Designing a nanobody against a TonB-like protein from Microvirga

This site poses a mixed chemical problem. A helix bearing both polar and hydrophobic side chains lies beside a largely hydrophobic strand, and a binder must cover the oily surfaces without leaving polar groups unpartnered.

Target sequence: MKQLAFGLTAVLLASTAAVAQQAPVGPPVNTLQEMGTALWSCWTPPPDTQNFQVTIRFSLKRSGEVLGKPMITYSTFNGTDEEQRIIMDRILASLDACTPVNLTPALGGAVAGRMLIMTFTSPSTKA

Starting nanobody sequence: QVQLVESGGGLVQPGGSLRLSCAASGFTIRNFIMGWYRQAPGKQRELVARFNVKGITIYADSVKGRFTISGDNAKNTVYLQMNSLKPEDTAVYYCNAEGATEGIVFIPQYYWGQGTQVTVSS

In silico complex, binder last:
């Protein structure tokens, strides 16, 4: 029949619950400004990029995980198809790297499912 | 008025160390992403080190293990400890502050210092 993987696999039922428990990134944040800053903390513009803007629309779960699929709503980035794809991939990777955001319970409740707008850009060289 | 004032640059031999300071005024560094960028002659400005005071840090690959960014919230000052300096570290180093606007529409706010020169040469 089958080996006693059943005896061993009975221990495995806990593993699927752990997938839903990704540790939040960074220390707790209490305000929308802190949350926005935390989300940008993983963002690194590609080398040799200046003065571009890409705006996304997204939502968070109460847990600070991304809810659904982020949507690009505005972009001034001009480049080859390859360069454009690289920028988009880095933005999505930045969101993945800095989520789940470590929301306090109060902030998590306040922002859960709300439509959020975020602009990704490179730093200007002007002061 | 927001200001960032860098200090601590200078001429140093390869293998030497420098500590850069960035004194901030007009805002609280704990609410911003603070960082150091550098620009060598003929090159674009590049990230060196970046953190928020809540513990997320990022370093350029070329400086990992040699440079350390840190902050002192009480003094509202950010530091860059630069060890094992190499000639290719020669650049103007800029302090940067970045943070979100208030509300659910997050637009970045950027502030730059005037820069401090670091020269690594034998």
């Amino acid at each position: 029949m089958k080996q006693l993987a059943f005896g061993l696999t009975a221990v495995l039922l806990a593993s699927t619950a752990a997938v839903a428990q990704q540790a939040p990134v960074g220390p707790p944040v209490n305000t929308l400004q802190e949350m926005g800053t935390a989300l940008w903390s993983c963002w690194t513009p590609p080398p040799d990029t200046q003065n571009f803007q890409v705006t996304i629309r997204f939502s968070l779960k109460r847990s600070g995980e991304v809810l659904g699929k982020p949507m690009i709503t505005y972009s001034t980035f001009n480049g080859t198809d390859e360069e454009q794809r690289i920028i988009m991939d880095r933005i999505l990777a930045s969101l993945d790297a800095c989520t789940p955001v470590n929301l306090t319970p109060a902030l998590g409740g306040a922002v859960a499912g709300r439509m959020l707008i975020m602009t990704f850009t490179s730093p200007s060289t002007k002061a | 008025q927001v200001q960032l004032v860098e200090s601590g640059g200078g001429l140093v031999q390869p293998g030497g160390s420098l500590r850069l300071s960035c004194a901030a005024s007009g805002f609280t560094i704990r609410n911003f992403i603070m960082g150091w960028y550098r620009q060598a002659p003929g090159k674009q400005r590049e990230l060196v080190a970046r953190f928020n005071v809540k513990g997320i840090t990022i370093y350029a690959d070329s400086v990992k293990g040699r440079f350390t960014i840190s902050g002192d919230n009480a003094k509202n000052t950010v530091y860059l400890q630069m060890n094992s300096l190499k000639p290719e570290d020669t650049a103007v180093y800029y302090c940067n502050a970045e943070g979100a606007t208030e509300g659910i529409v997050f637009i970045p706010q950027y502030y730059w210092g005037q820069g401090t020169q670091v020269t690594v040469s034998s």

All structures and outcomes here are computed predictions, untested by experiment. Numbering is sequential along each chain, not by an antibody scheme. Substitutions are always in the binder, and each mutant is made from and compared with the parent, the best design so far.

1. Does Y110->H make the binder stickier to the target? Result: No, it is predicted to be about equally sticky. In CDR3, Y110 rests on target T121 and P123, whereas histidine only grazes target A127. The binder shifts, losing its I33 contacts with target T37 and W40 while other CDR1 residues reach target P27, P28 and E34. These changes may cancel, and the parent stays.

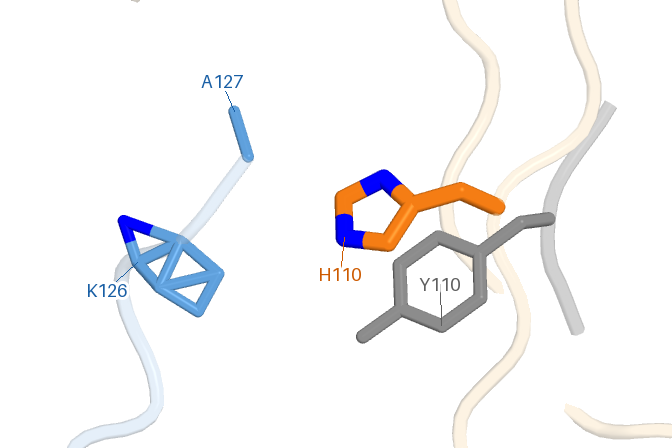
Y110->H near target K126 and A127, with the old binder laid onto the new pose, the old side chain gray, the new one orange and target residues blue. Here and below, any dashes link polar atoms that lie close in one sampled model; the discussion ignores those that don't recur across predictions.

2. Suppose we introduce F106->M: what happens to binding? Result: Predicted binding increases. This CDR3 residue sits between the target's helix and strand. Methionine gives up target L32 and L116 but reaches F58, keeping M35, G36, W40, M118 and the backbone hydrogen bonds to I117 and T119. A flexible chain probably fits this hydrophobic recess better than a rigid ring. M106 is carried forward.

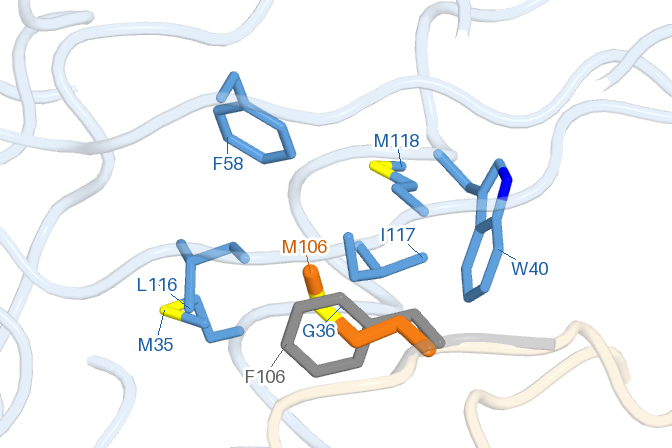
F106->M among target M35, G36, W40, F58 and M118.

3. Does G99->Q + A100->E reduce affinity for the target? Result: Yes, predicted affinity falls sharply. In the parent's CDR3, G99 grazes target T37, while A100 lies against target Q33, G36 and W40 and makes backbone hydrogen bonds to Q33 and T37. The mutant cannot be placed reliably. Crowding or a buried charge could be responsible, but this pair alone cannot show which substitution matters. Neither is kept.

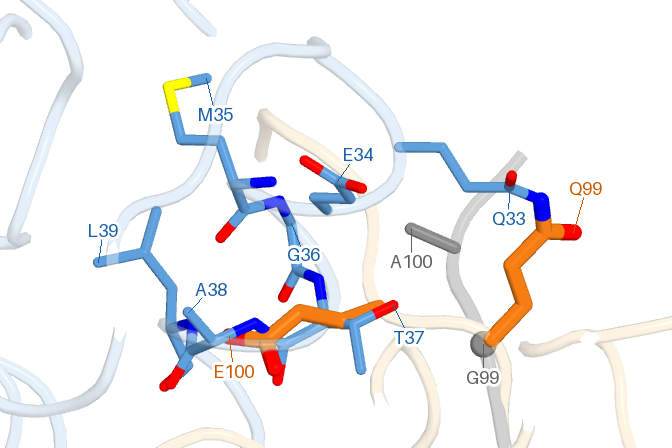
G99->Q + A100->E laid onto the parent's pose, beside target Q33, G36 and T37.

4. Does the I104->G mutant hold onto the target as well as before? Result: No, it is predicted to hold on less well. I104 in CDR3 covers target L32 and L116 and pairs its backbone with target I117. With glycine, no dependable pose emerges, plausibly because the hydrophobic cover is gone and the loop is floppier. The parent stays.

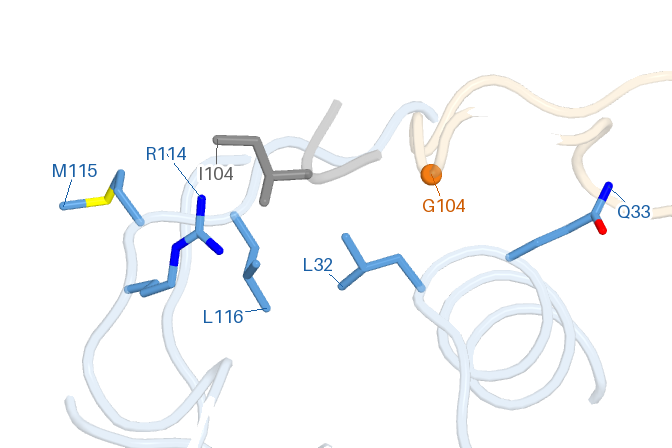
I104->G laid onto the parent's pose, near target L32 and L116.

5. Does R50->E make the binder stickier? Result: No, it is predicted to be less sticky. R50 in CDR2 hydrogen-bonds to the backbone of target W40, S41 and W43, where the helix ends. Exposed carbonyl oxygens there would suit arginine and repel glutamate, which finds no lasting contact. A new salt bridge from binder E98 to target K126 does not compensate, and R50 stays.

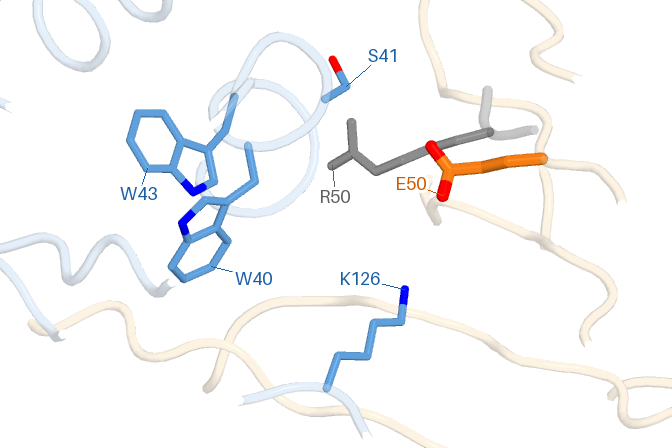
R50->E with target W40, S41, W43 and K126.

6. What happens to binding with N52->Y? Result: Predicted binding increases. In CDR2, asparagine touches only target S41, while tyrosine spreads over T37, A38 and S41. Binder V53 loses its contacts with target A38 and S41, but binder K54 gains target V29 and a salt bridge to E34. The broad ring seems to suit this stretch of small side chains. Y52 joins the parent.

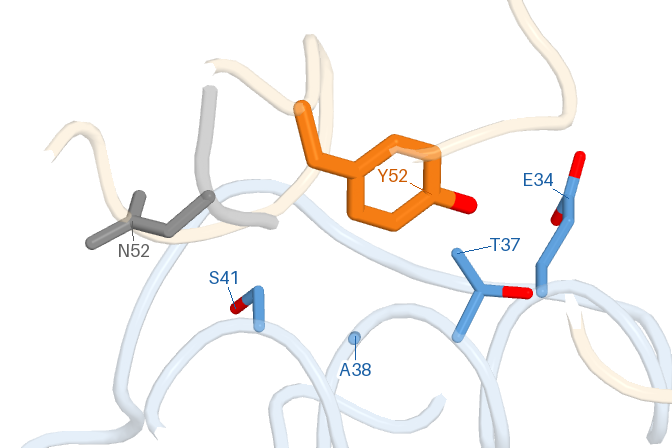
N52->Y by target T37, A38 and S41, with the old binder laid onto the new pose.

7. Does Y52->S reduce affinity? Result: Yes, predicted affinity drops. Serine keeps only target S41, and binder K54 loses target V29 and E34. Serine and asparagine both fall short of tyrosine, suggesting that this position needs enough bulk to span the helix surface. Y52 stays.

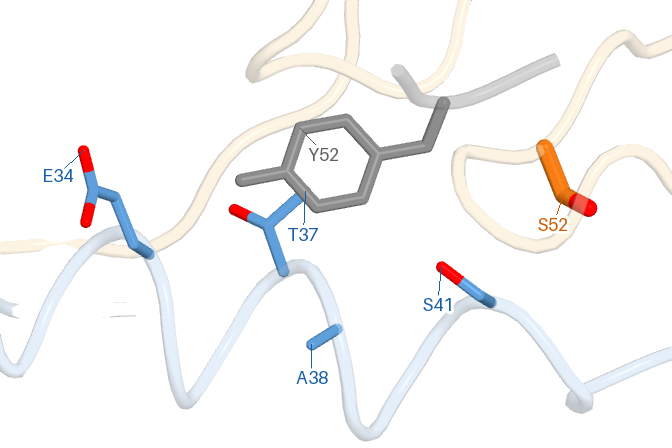
Y52->S beside target E34, T37, A38 and S41.

8. Does the N31->R + E102->D mutant hold on as well as before? Result: Yes, and it is predicted to hold even better. In CDR1, N31 merely brushes target T37, whereas R31 hydrogen-bonds through its backbone to target Q33. In CDR3, the shorter D102 rests on Q33 as glutamate did. Binder I104 regains target L32, while binder Y110 and W112 lose hydrogen bonds. A better fit around Q33 may help, but the credit cannot be divided. Both substitutions are kept.

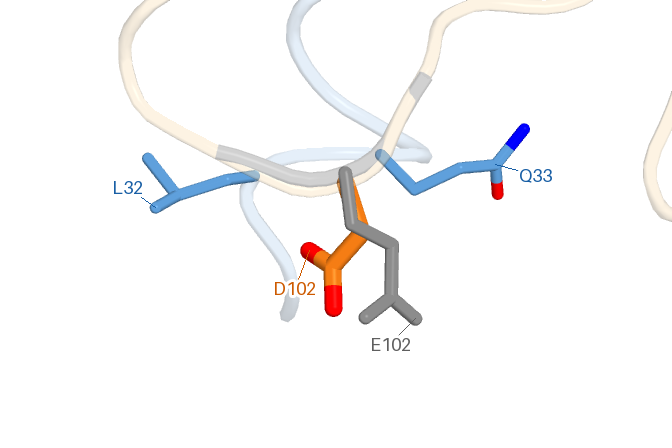
E102->D next to target L32 and Q33.

9. Does E98->L + I104->L make the binder stickier? Result: Yes, it is predicted to be stickier. Both CDR3 positions keep their contacts: 98 grazes target T37 and W40, and 104 covers target L32 and L116 while pairing with I117. Removing a charge near tryptophan or reshaping the hydrophobic side chain might help, but the contacts do not settle it. Both leucines are carried forward.

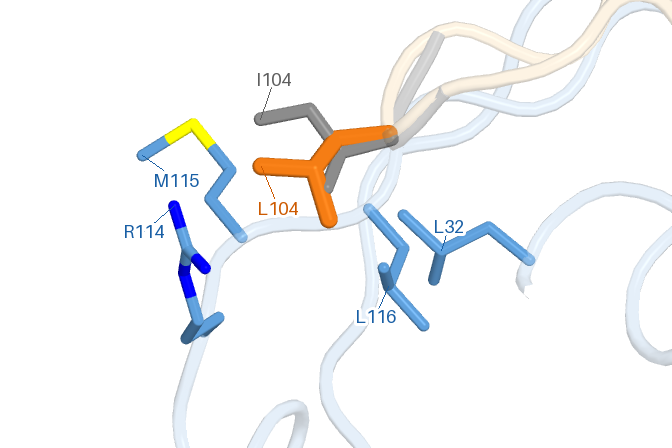
I104->L with target L32, R114, M115 and L116.

10. Suppose we introduce M106->F: what happens to binding? Result: Predicted binding decreases. Phenylalanine picks up target L32, M35 and L116 but loses F58, and binder K54 leaves target V29. This mirrors mutant 2 and suggests that reaching into the recess matters more than touching many residues around it. M106 stays.

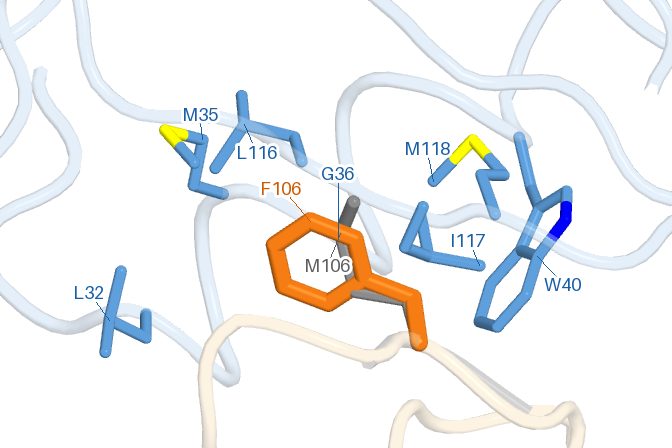
M106->F among target L32, M35, W40, L116 and M118.

11. Does L98->N reduce affinity? Result: Yes, predicted affinity is lower. Leucine's light touch on target T37 and W40 disappears, and binder R50 loses its hydrogen bond to the W40 backbone. So little direct contact hardly explains the drop, though leucine may support neighbouring binder residues. L98 stays.

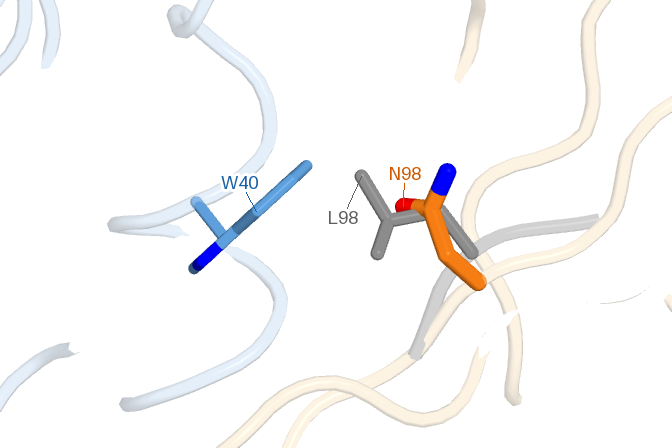
L98->N near target W40.

12. Does the K54->L mutant hold on as well as before? Result: Yes, it is predicted to hold about as well. In CDR2, K54 lies on target V29 and E34 and forms a salt bridge with E34. Leucine loses the bridge, keeps both packing contacts and adds target P27. Extra packing may be a fair trade for the charge pair. The parent keeps K54.

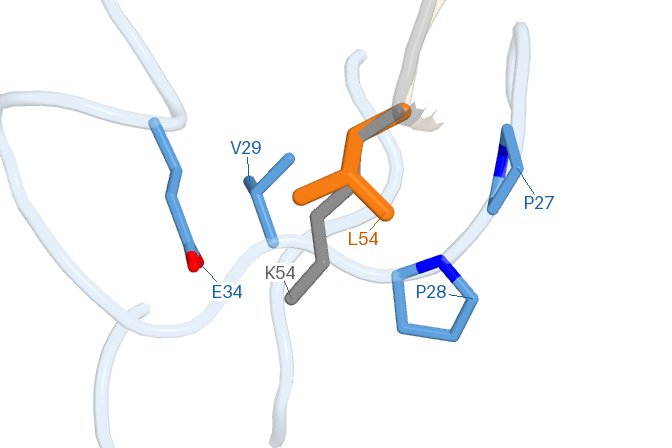
K54->L with target P27, P28, V29 and E34.

13. Does I33->S make the binder stickier? Result: No, it is predicted to be less sticky. I33 in CDR1 presses on target T37, W40 and S41, but serine reaches only S41. The binder shifts, and its R50 loses the bond to the target W40 backbone. Isoleucine's hydrophobic bulk probably helps seat the binder on the helix, and it stays.

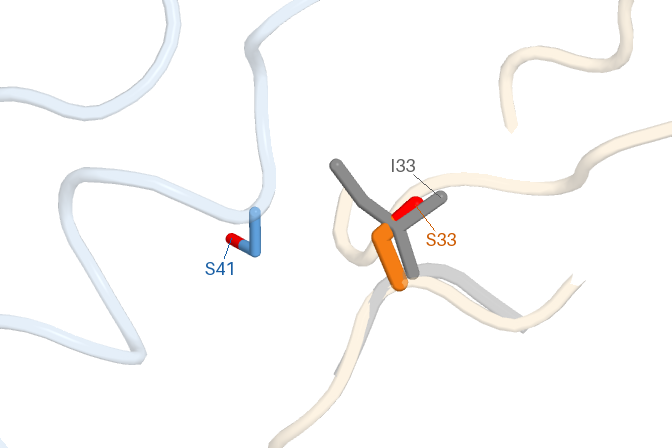
I33->S by target S41, with the old binder laid onto the new pose.

14. What happens to binding with G99->Q? Result: Predicted binding increases. Glycine only skims target T37 and W40, while glutamine lies against target Q33 and hydrogen-bonds to it, a natural match between two amides. Binder R31 loses its bond to Q33, and binder L104 gains target R114. This points to A100->E as the likelier problem in mutant 3, although that parent was different. Q99 is carried forward.

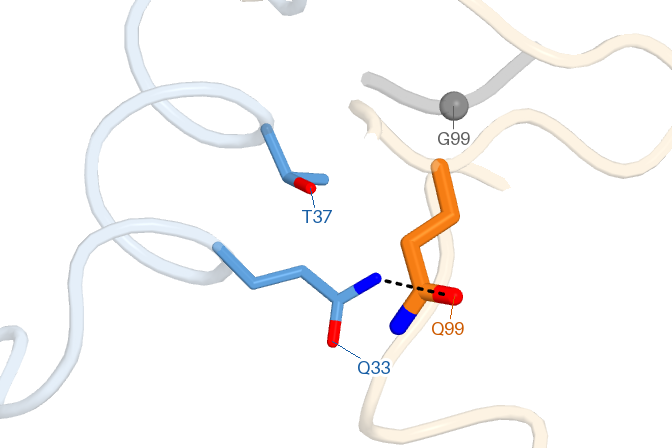
G99->Q beside target Q33 and T37.

15. Does A100->T reduce affinity? Result: No, predicted affinity is about unchanged. Threonine keeps target G36 and the backbone bond to target Q33, trading alanine's contacts with T37 for packing and a hydrogen bond with W40. Binder Q99 loses its hydrogen bond to Q33. There appears to be room for a small, uncharged side chain, but no net benefit. A100 stays.

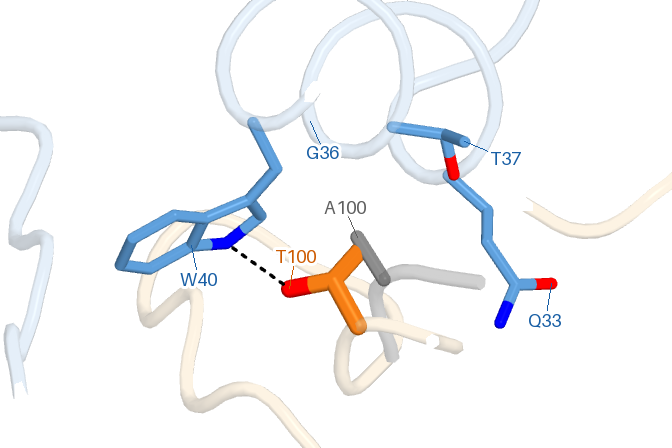
A100->T with target Q33, G36, T37 and W40.

16. Does the R50->N + L98->F mutant hold on as well as before? Result: No, it is predicted to hold on less well. F98 makes fuller contact with target W40 than leucine does, but N50 only brushes target W43 and loses arginine's hydrogen bonds to the target backbone. Given mutant 5, losing arginine is a plausible cause, though phenylalanine's effect is not isolated. The parent stays.

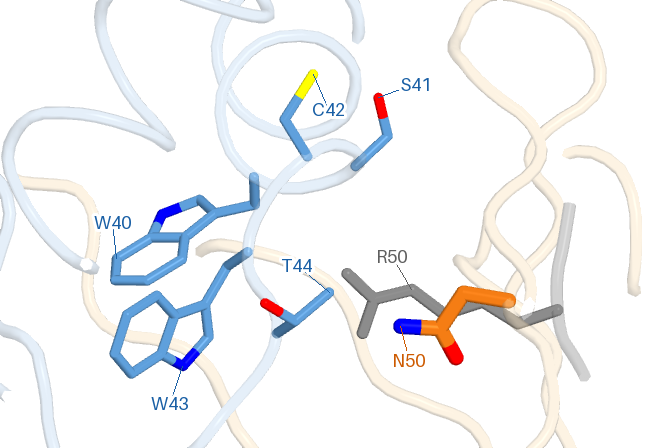
R50->N near target W40, S41 and W43.

17. Does D102->L make the binder stickier? Result: No, it is predicted to be far less sticky. Leucine still rests on target Q33, but binder Q99 loses its hydrogen bond to that residue, binder A100 its packing on target T37, and binder L104 its contact with target R114. These changes do not account for so large a drop. An acidic side chain may help shape the loop or favor contact with water. D102 stays.

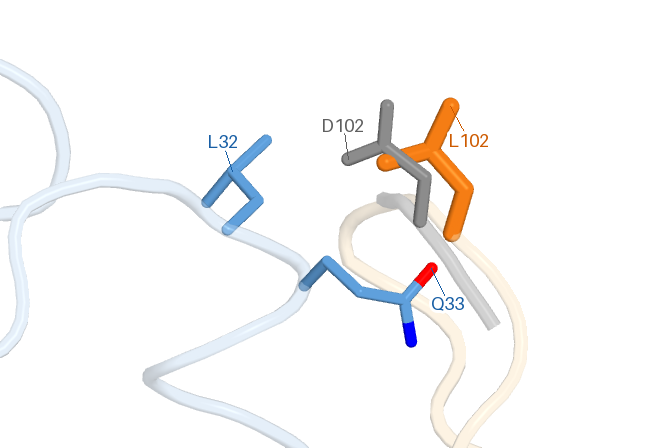
D102->L next to target L32 and Q33.

18. Suppose we introduce I56->V + I58->P: what happens to binding? Result: Predicted binding decreases. Both CDR2 isoleucines touch target C42, and I58 also covers target T44. V56 only grazes target S41, P58 makes no lasting contact, and binder R50 and K54 lose hydrogen bonds. Shorter side chains or a backbone distorted by proline could be responsible. Neither substitution is kept.

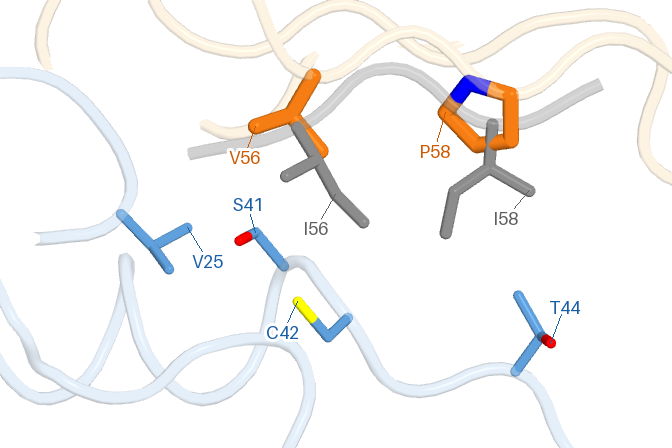
I56->V + I58->P with target V25, S41, C42 and T44.

The best design overall is mutant 14, which carries N31->R + N52->Y + E98->L + G99->Q + E102->D + I104->L + F106->M. It is predicted to bind far better than the starting nanobody, with a confidently modelled interface.

Final sequence: QVQLVESGGGLVQPGGSLRLSCAASGFTIRRFIMGWYRQAPGKQRELVARFYVKGITIYADSVKGRFTISGDNAKNTVYLQMNSLKPEDTAVYYCNALQATDGLVMIPQYYWGQGTQVTVSS

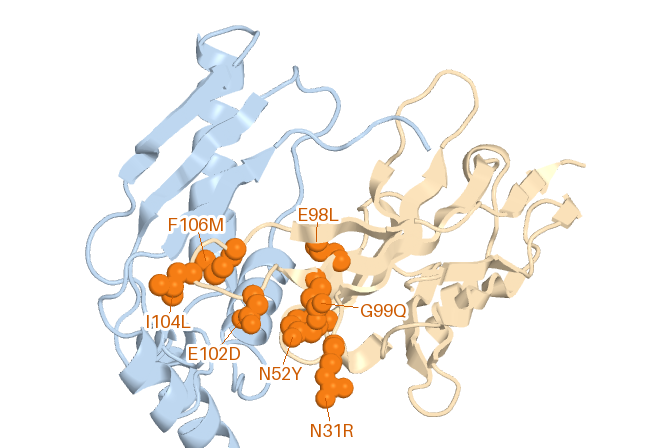
The final complex, with the target pale blue, the binder pale orange and the side chains that differ from the start as orange spheres.

What does this target want from a binder? The predictions favor a CDR3 that pairs its backbone with target I117, places a branched hydrophobic side chain at 104 over target L32 and L116, and extends methionine from 106 toward target F58. Around target Q33, they favor glutamine at binder 99, a small uncharged residue at 100 and an acidic one at 102. Along the helix, they favor isoleucine at binder 33, tyrosine at 52 and arginine at 50 to meet the target backbone. Leucine at 98 and the isoleucines at 56 and 58 are worth keeping, while 54 and 110 tolerate the alternatives tried.

The predictions argue against small side chains at binder 33, 52 and 104, and against phenylalanine at 106, asparagine at 98, leucine at 102 or the loss of arginine at 50. Glutamate at 100 and proline at 58 are also suspect, though each was tried only alongside another substitution.